The binder covers a patch of β-strands and adjoining loops on the ATP synthase epsilon chain from Mycoplasmatota. The strands present a largely hydrophobic surface, interspersed with polar side chains and backbone groups, and the 67-residue minibinder lays two helices across it. All structures and binding outcomes here are predictions from modelled complexes, and none has been measured.

Target sequence: MANKTHLIITIPSGIFYEGDVEIVTLKTATGYMGIQANKSPIFSSIDLGTLTIGWNNDENSEKYYIGGGLVYAGGSKINIITDDIIKVSDIDLKRAQEEKAALEKAISESNKDNVDIAKLETKLKKTLFRIEACTYLNNK

Starting binder sequence: SPLSDEELKKLQDQIFTFVDNLEEGKRKGDDISPELRIFGWYYRPHFARHGARFSEELKQRAEAVLQ

Co-folded model of the target and the binder:
């Protein structure tokens, strides 16, 4: 019998995902980690990266882009909050590439004294990650 | 569209769970600055959309932990 934990992922509009799963893999400040049922409690921020539901080598695993979030896991529950998550197969690669070009142009035209270059660079980093995630999945 | 009563309860339970852990981190003296920042940008849109329906306890504790 597979050991399962109840995963709920919540976004501002409501529940994004709810189900019983064997493992969730996500990135924290110390790197990627797998969260399974009945392990030591975890409370941590989630870094920009890939969130995987299921085992990495399982053809049925589900892969998501996540741009940031917060996780609590304990007992047989995993709770995640985020405002920036999308299934990798749902990423519109053409739109992401257009957004990349627009961000690169905005950054190159930024005056250093005009402020929000750090916000633009953060958006670009996330956009580049979405493109990479989409490209990696499509190479299977 | 508005959340159902069941959806609202689940949202509030999730927010309470994170508030509980943030309060514990503060009591333990942990450096939880990244977690607080993330919870803040998560909580504020939910409060803007649904805060009139949140319990007073949840609102008071969430705002206190963010200070």

From the binder's first helix, F18 sits among target F43, L70, V71, Y72 and N79 to I81, while binder K10 forms a salt bridge with target E18. The second helix runs from target F43 and L70 toward the target loop containing P12. Each substitution is made in the best binder so far, called the incumbent.

## Mutant 1: F39I

Binder F39, in the second helix, only grazes target L70 and I81. Binding with F39I is predicted to worsen, so the starting design stays. The mutant cannot be placed reliably on the target. The ring may support the binder's own helix packing, but its slight target contacts do not explain the loss.

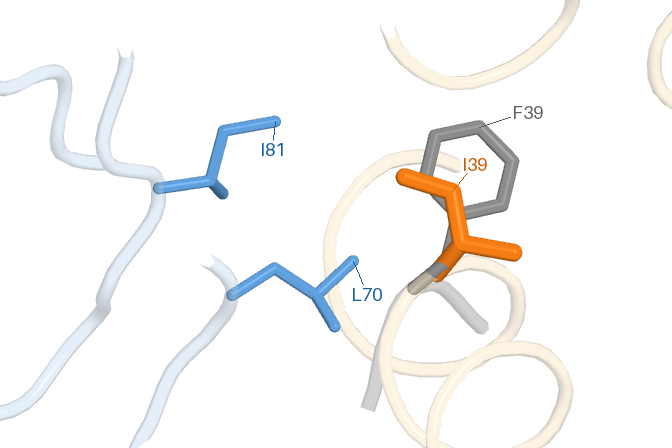
F39I beside target L70 and I81, with the old side chain in gray, the new one in orange and target residues in blue. Each close-up shows one of several predicted models, with close polar atoms joined by dashes; only those that persist from model to model count as bonds in the text.

## Mutant 2: W41R

Binder W41, also in the second helix, brushes the target loop residue D83. With W41R in place, predicted binding is far stronger than for the incumbent, and the substitution is carried forward. R41 makes a salt bridge with target D83. The likely benefit is that a flexible, positive side chain pairs with a carboxylate the indole hardly engages.

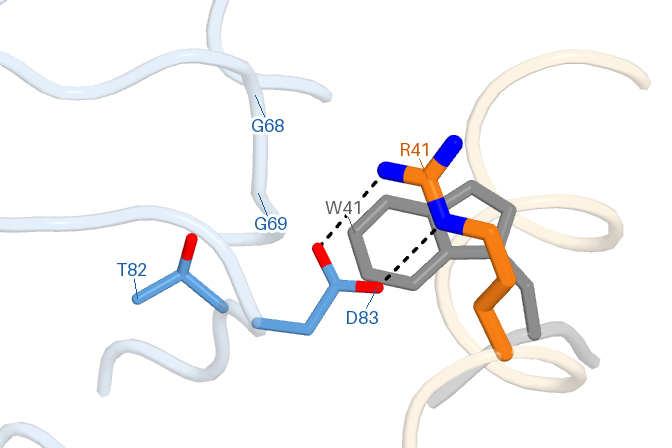
W41R with target G68, G69, T82 and D83.

## Mutant 3: Q14F

In the first helix, binder Q14 hydrogen-bonds to target T10 and the backbone of target I80, and lies against target T10, N79 and I81. For the Q14F mutant, predicted affinity falls steeply relative to the incumbent. F14 touches all of these residues, and binder I38 gains contact with target S45, but the hydrogen bonds are gone. Nonpolar packing apparently cannot replace them.

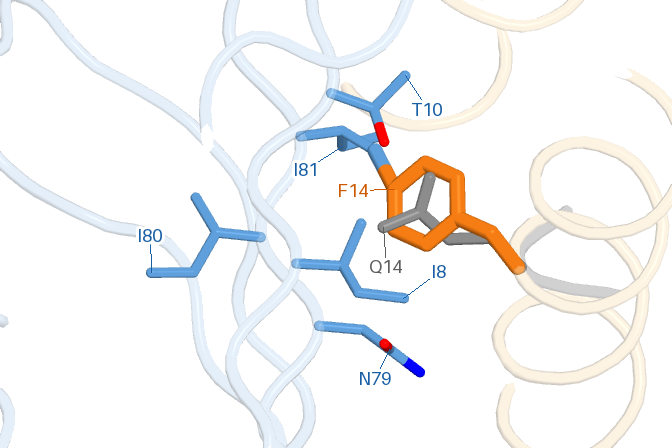
Q14F with target I8, T10, N79, I80 and I81.

## Mutant 4: R49E

Binder R49, late in the second helix, rests on target P12 and S13 and hydrogen-bonds to the P12 backbone. The R49E substitution yields a looser predicted binder than the incumbent. E49 keeps no lasting target contact, although binder I38 again picks up target S45. A carboxylate cannot donate a hydrogen bond to a backbone carbonyl, which, together with glutamate's shorter reach, probably accounts for the loss.

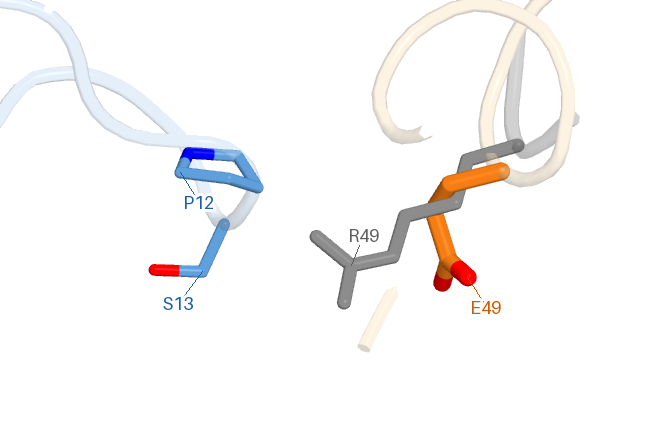
R49E beside target P12 and S13.

## Mutant 5: F18V

Binder F18 reaches from the first helix to target F43, L70, V71, Y72, N79, I80 and I81. With F18V, the modelled binder appears to hold the target far less tightly. V18 touches only target Y72, and binder Q14 loses its hydrogen bonds and its contact with target N79. The large ring seems both to fill the hydrophobic centre and to keep Q14 seated one helical turn away.

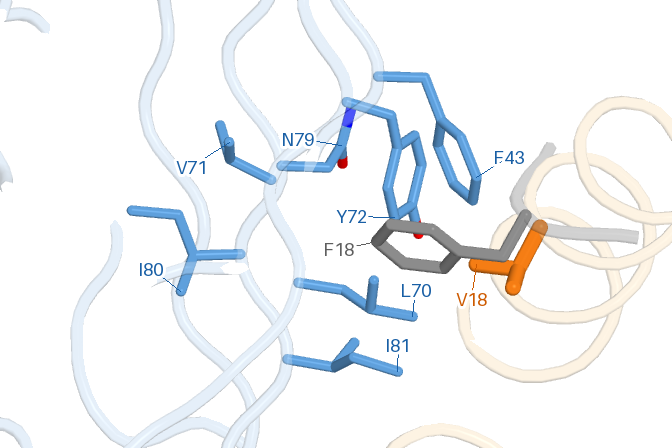
F18V among target F43, L70, V71, Y72 and N79 to I81.

## Mutant 6: Q14W

Tryptophan now replaces binder Q14, the hydrogen-bond partner of target T10 and I80. Computed binding with Q14W worsens greatly, and no dependable bound arrangement emerges. An indole can donate a hydrogen bond, but it is probably too bulky and rigid to reproduce the amide's geometry.

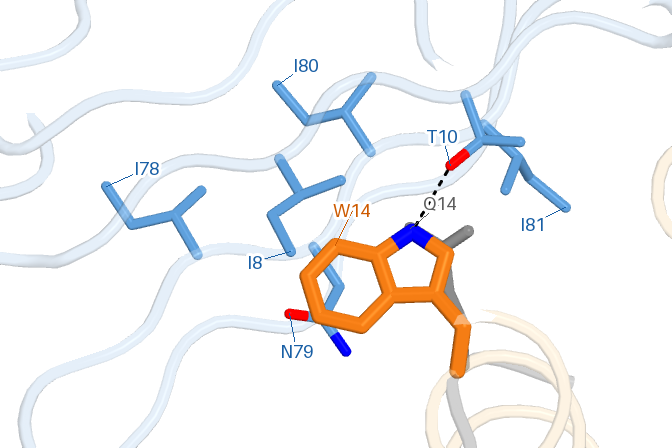
Q14W with target I8, T10 and I78 to I81.

## Mutant 7: N21E

Binder N21, in the first helix, lies against the rings of target F43 and Y72. With N21E in place, binding is expected to be far weaker than for the incumbent. The mutant's position on the target is uncertain. One plausible cost is stripping water from a negative charge beside aromatic rings that cannot neutralize it.

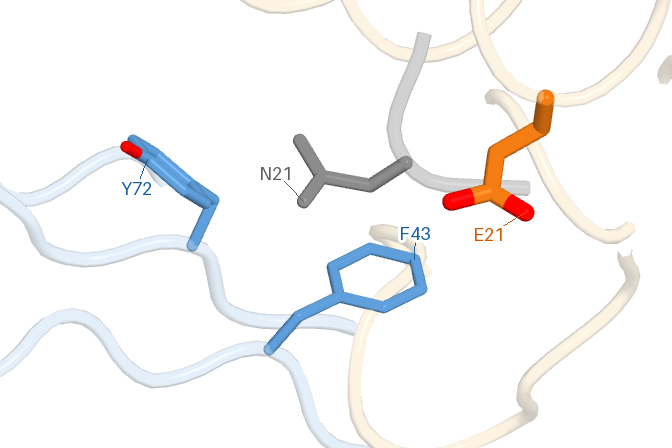
N21E, with the mutant laid onto the earlier design's pose, near target F43 and Y72.

## Mutant 8: Y42R

From the second helix, binder Y42 hydrogen-bonds to target T10 and presses against target T10 and I81. For the Y42R mutant, computed affinity drops far below the incumbent's, and the model settles on no convincing complex. Tyrosine likely suits this spot by offering both a ring and a hydroxyl. Arginine here would bring its charge toward hydrophobic strand residues, whereas the adjacent binder R41 meets an acid.

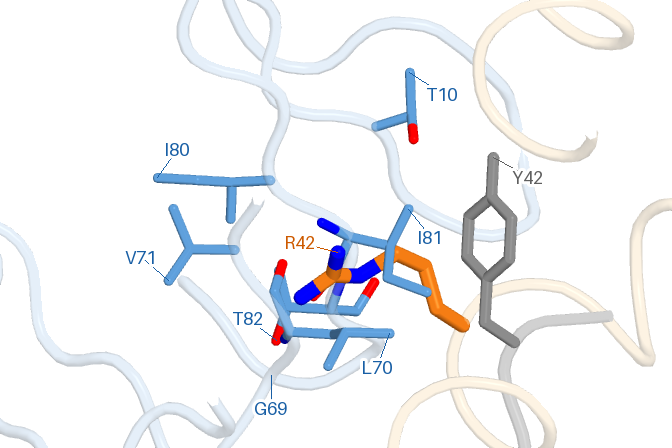
Y42R, with the mutant laid onto the earlier design's pose, near target T10, G69 to V71 and I80 to T82.

## Mutant 9: N21L

Leucine takes the place of binder N21 against target F43 and Y72. The resulting N21L mutant is predicted to be a looser binder than the incumbent. L21 still meets both rings, but binder Q14 loses contact with target N79, and binder F18 with target I80. Taken with N21E, this suggests that the compact, neutral amide fits best, and that extra hydrophobic bulk disturbs neighbouring contacts.

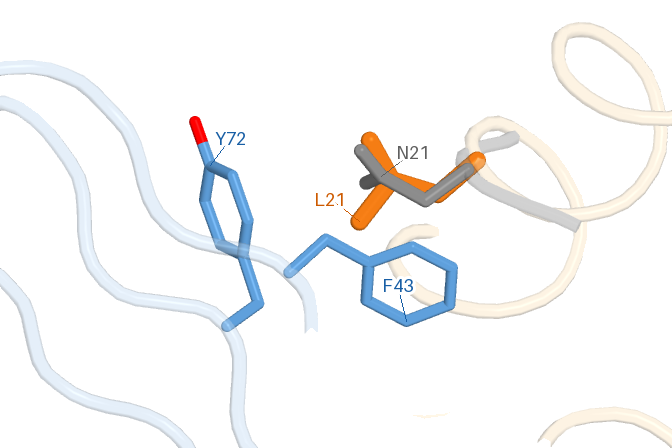
N21L against target F43 and Y72.

## Mutant 10: Q14K

This substitution puts lysine where binder Q14 bridges target T10 and the target I80 backbone. With Q14K, the binder appears in the model to bind much less tightly, and it has no trustworthy placement. Lysine adds a charge and, when protonated, cannot accept a hydrogen bond. Like phenylalanine and tryptophan, it probably fails to match the size and bonding pattern of glutamine.

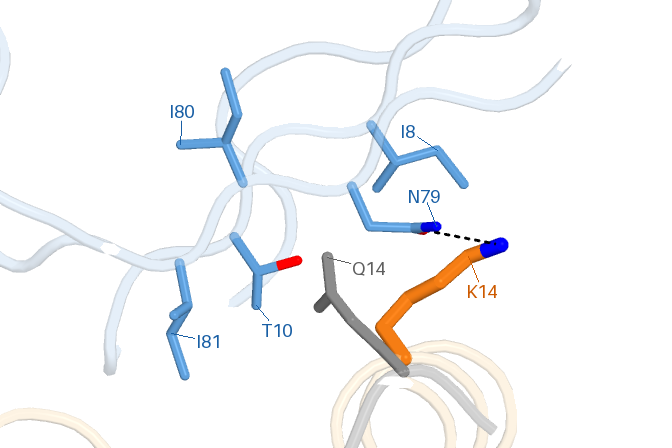
Q14K with target I8, T10, N79, I80 and I81.

## Mutant 11: L22V

Binder L22, in the first helix, leans on target F43. Predicted binding with L22V worsens sharply. V22 has no persistent target contact, and the binder shifts. Binder Q14 loses its hydrogen bond to target I80, while binder F18 parts from target V71 and N79. The shorter, β-branched valine seems unable to reach a contact that helps position the whole helix.

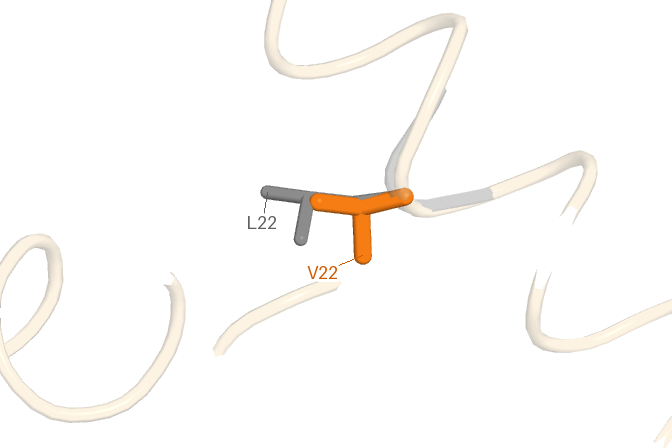
L22V, with the old binder laid onto the new pose and no target residue close enough to be drawn.

## Mutant 12: P45R

Binder P45 lies within the second helix and touches target P12. With P45R in place, modelled binding is stronger than for the incumbent, which now becomes W41R/P45R. R45 keeps the contact with target P12 and also lies against target D83, forming a salt bridge. This added charge pairing is the likely gain, though removing a proline from a helix may also help.

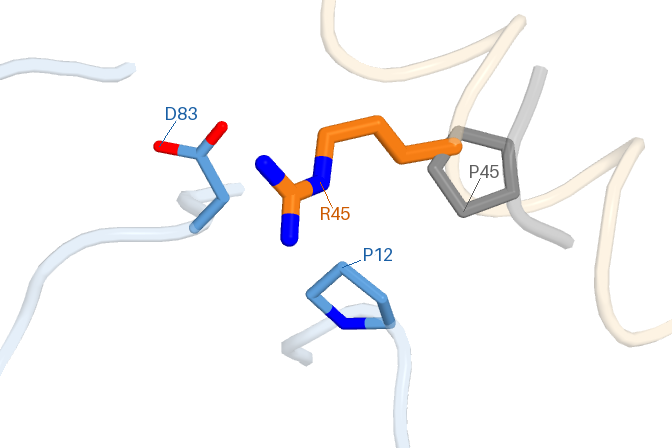
P45R with target P12 and D83.

## Mutant 13: T17V

Binder T17, in the first helix, contacts target Y72. For the T17V mutant, predicted affinity stays about level, and the incumbent is retained. V17 touches target Y72 and N79, and binder K10 gains contact with target I15. Valine and threonine have nearly the same shape, so shape probably matters more here than the hydroxyl.

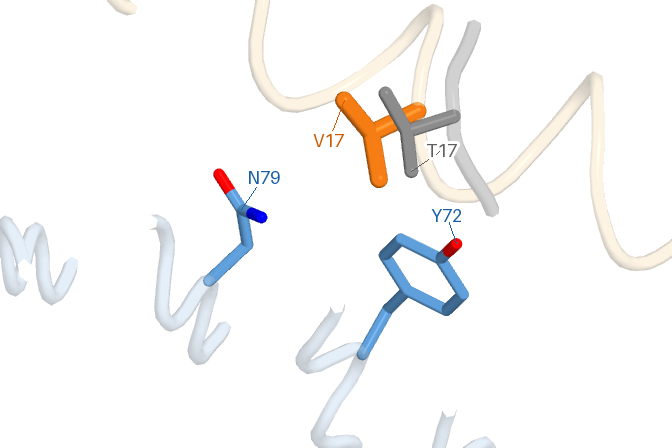
T17V beside target Y72 and N79.

## Mutant 14: E7K

Binder E7, early in the first helix, makes only glancing contact with target I15. Reversing its charge with E7K gives a far looser predicted binder than the incumbent, with no well-defined complex. So slight a contact does not explain the result. Repulsion from nearby binder lysines such as K10 is one possibility.

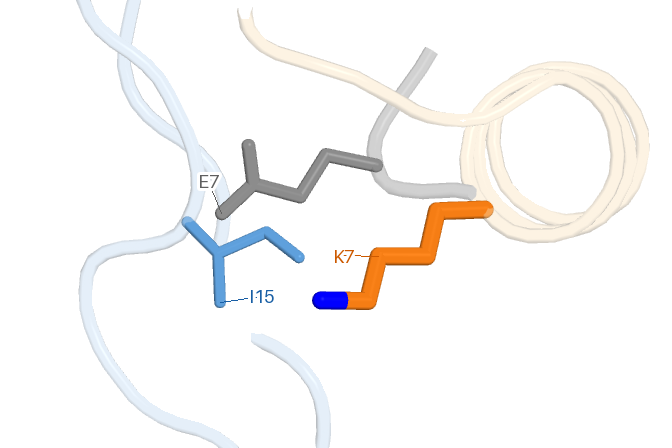
E7K, with the mutant laid onto the earlier design's pose, near target I15.

## Mutant 15: H46A

Binder H46, in the second helix, sits against target P12. With H46A, the modelled binder appears to grip the target far more tightly, and the substitution joins the incumbent. A46 still touches target P12, while binder R49 stops packing there. Farther away, binder L3, K10 and L11 gain contacts with target G14, I15 and T10, respectively. The small, helix-favoring alanine may let the binder settle more closely onto the target.

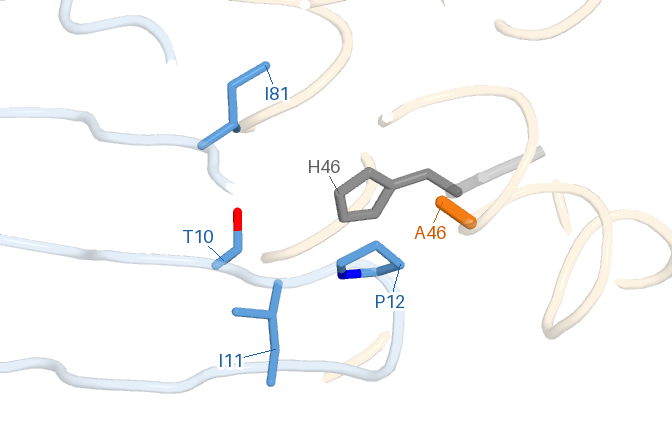
H46A with target T10, I11, P12 and I81.

## Mutant 16: H50M

Binder H50, late in the second helix, hydrogen-bonds to the backbone of target P12 and S13. Binding with H50M is predicted to worsen greatly, so the incumbent stands. The binder adopts a different pose, with M50 against target Y72. Methionine cannot reproduce histidine's hydrogen bonds, which probably help fix the helix on the target loop.

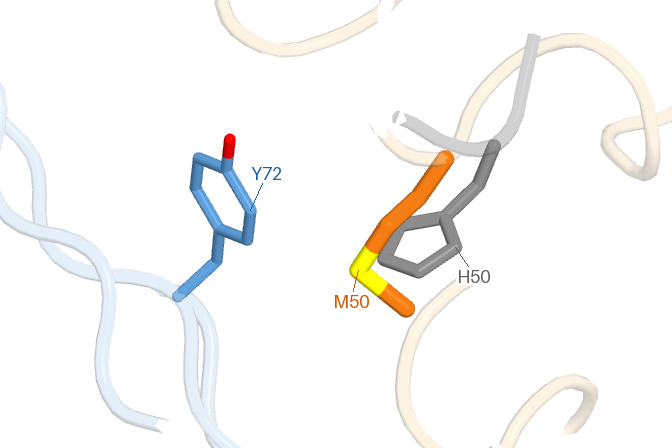
H50M, with the old binder laid onto the new pose, near target Y72.

## The resulting design

The best design overall is W41R/P45R/H46A. It is predicted to bind far better than the starting binder, and its interface is modelled with confidence.

Final binder sequence: SPLSDEELKKLQDQIFTFVDNLEEGKRKGDDISPELRIFGRYYRRAFARHGARFSEELKQRAEAVLQ

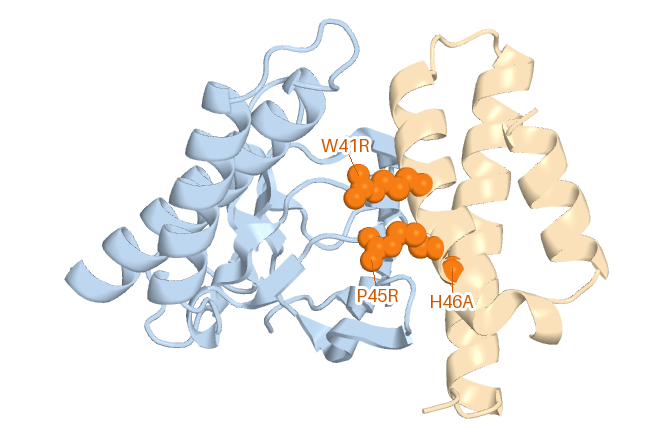
The whole final complex, with the target in pale blue, the binder in pale orange and the W41R, P45R and H46A side chains as orange spheres.

On the binder's first helix, the predictions favor a large aromatic at position 18 to fill the hydrophobic centre, and a leucine at 22 long enough to reach target F43. Neutral amides are preferred on either side: glutamine at 14 to hydrogen-bond with target T10 and the strand backbone, and asparagine at 21 against target F43 and Y72. Binder position 17 accepts threonine or valine.

On the second helix, they favor arginines at 41 and 45 to pair with target D83, and tyrosine at 42 over target T10 and I81. The target loop at P12 and S13 is best met by a small residue at binder position 46, arginine at 49 and a hydrogen-bonding histidine at 50.

The predictions argue against shortening binder F18 or L22, replacing binder Q14 with a ring or a lysine, and placing glutamate or leucine at 21, arginine at 42, glutamate at 49 or methionine at 50. They also favor keeping binder E7 and F39, whose modest target contacts understate the cost of the substitutions tried there.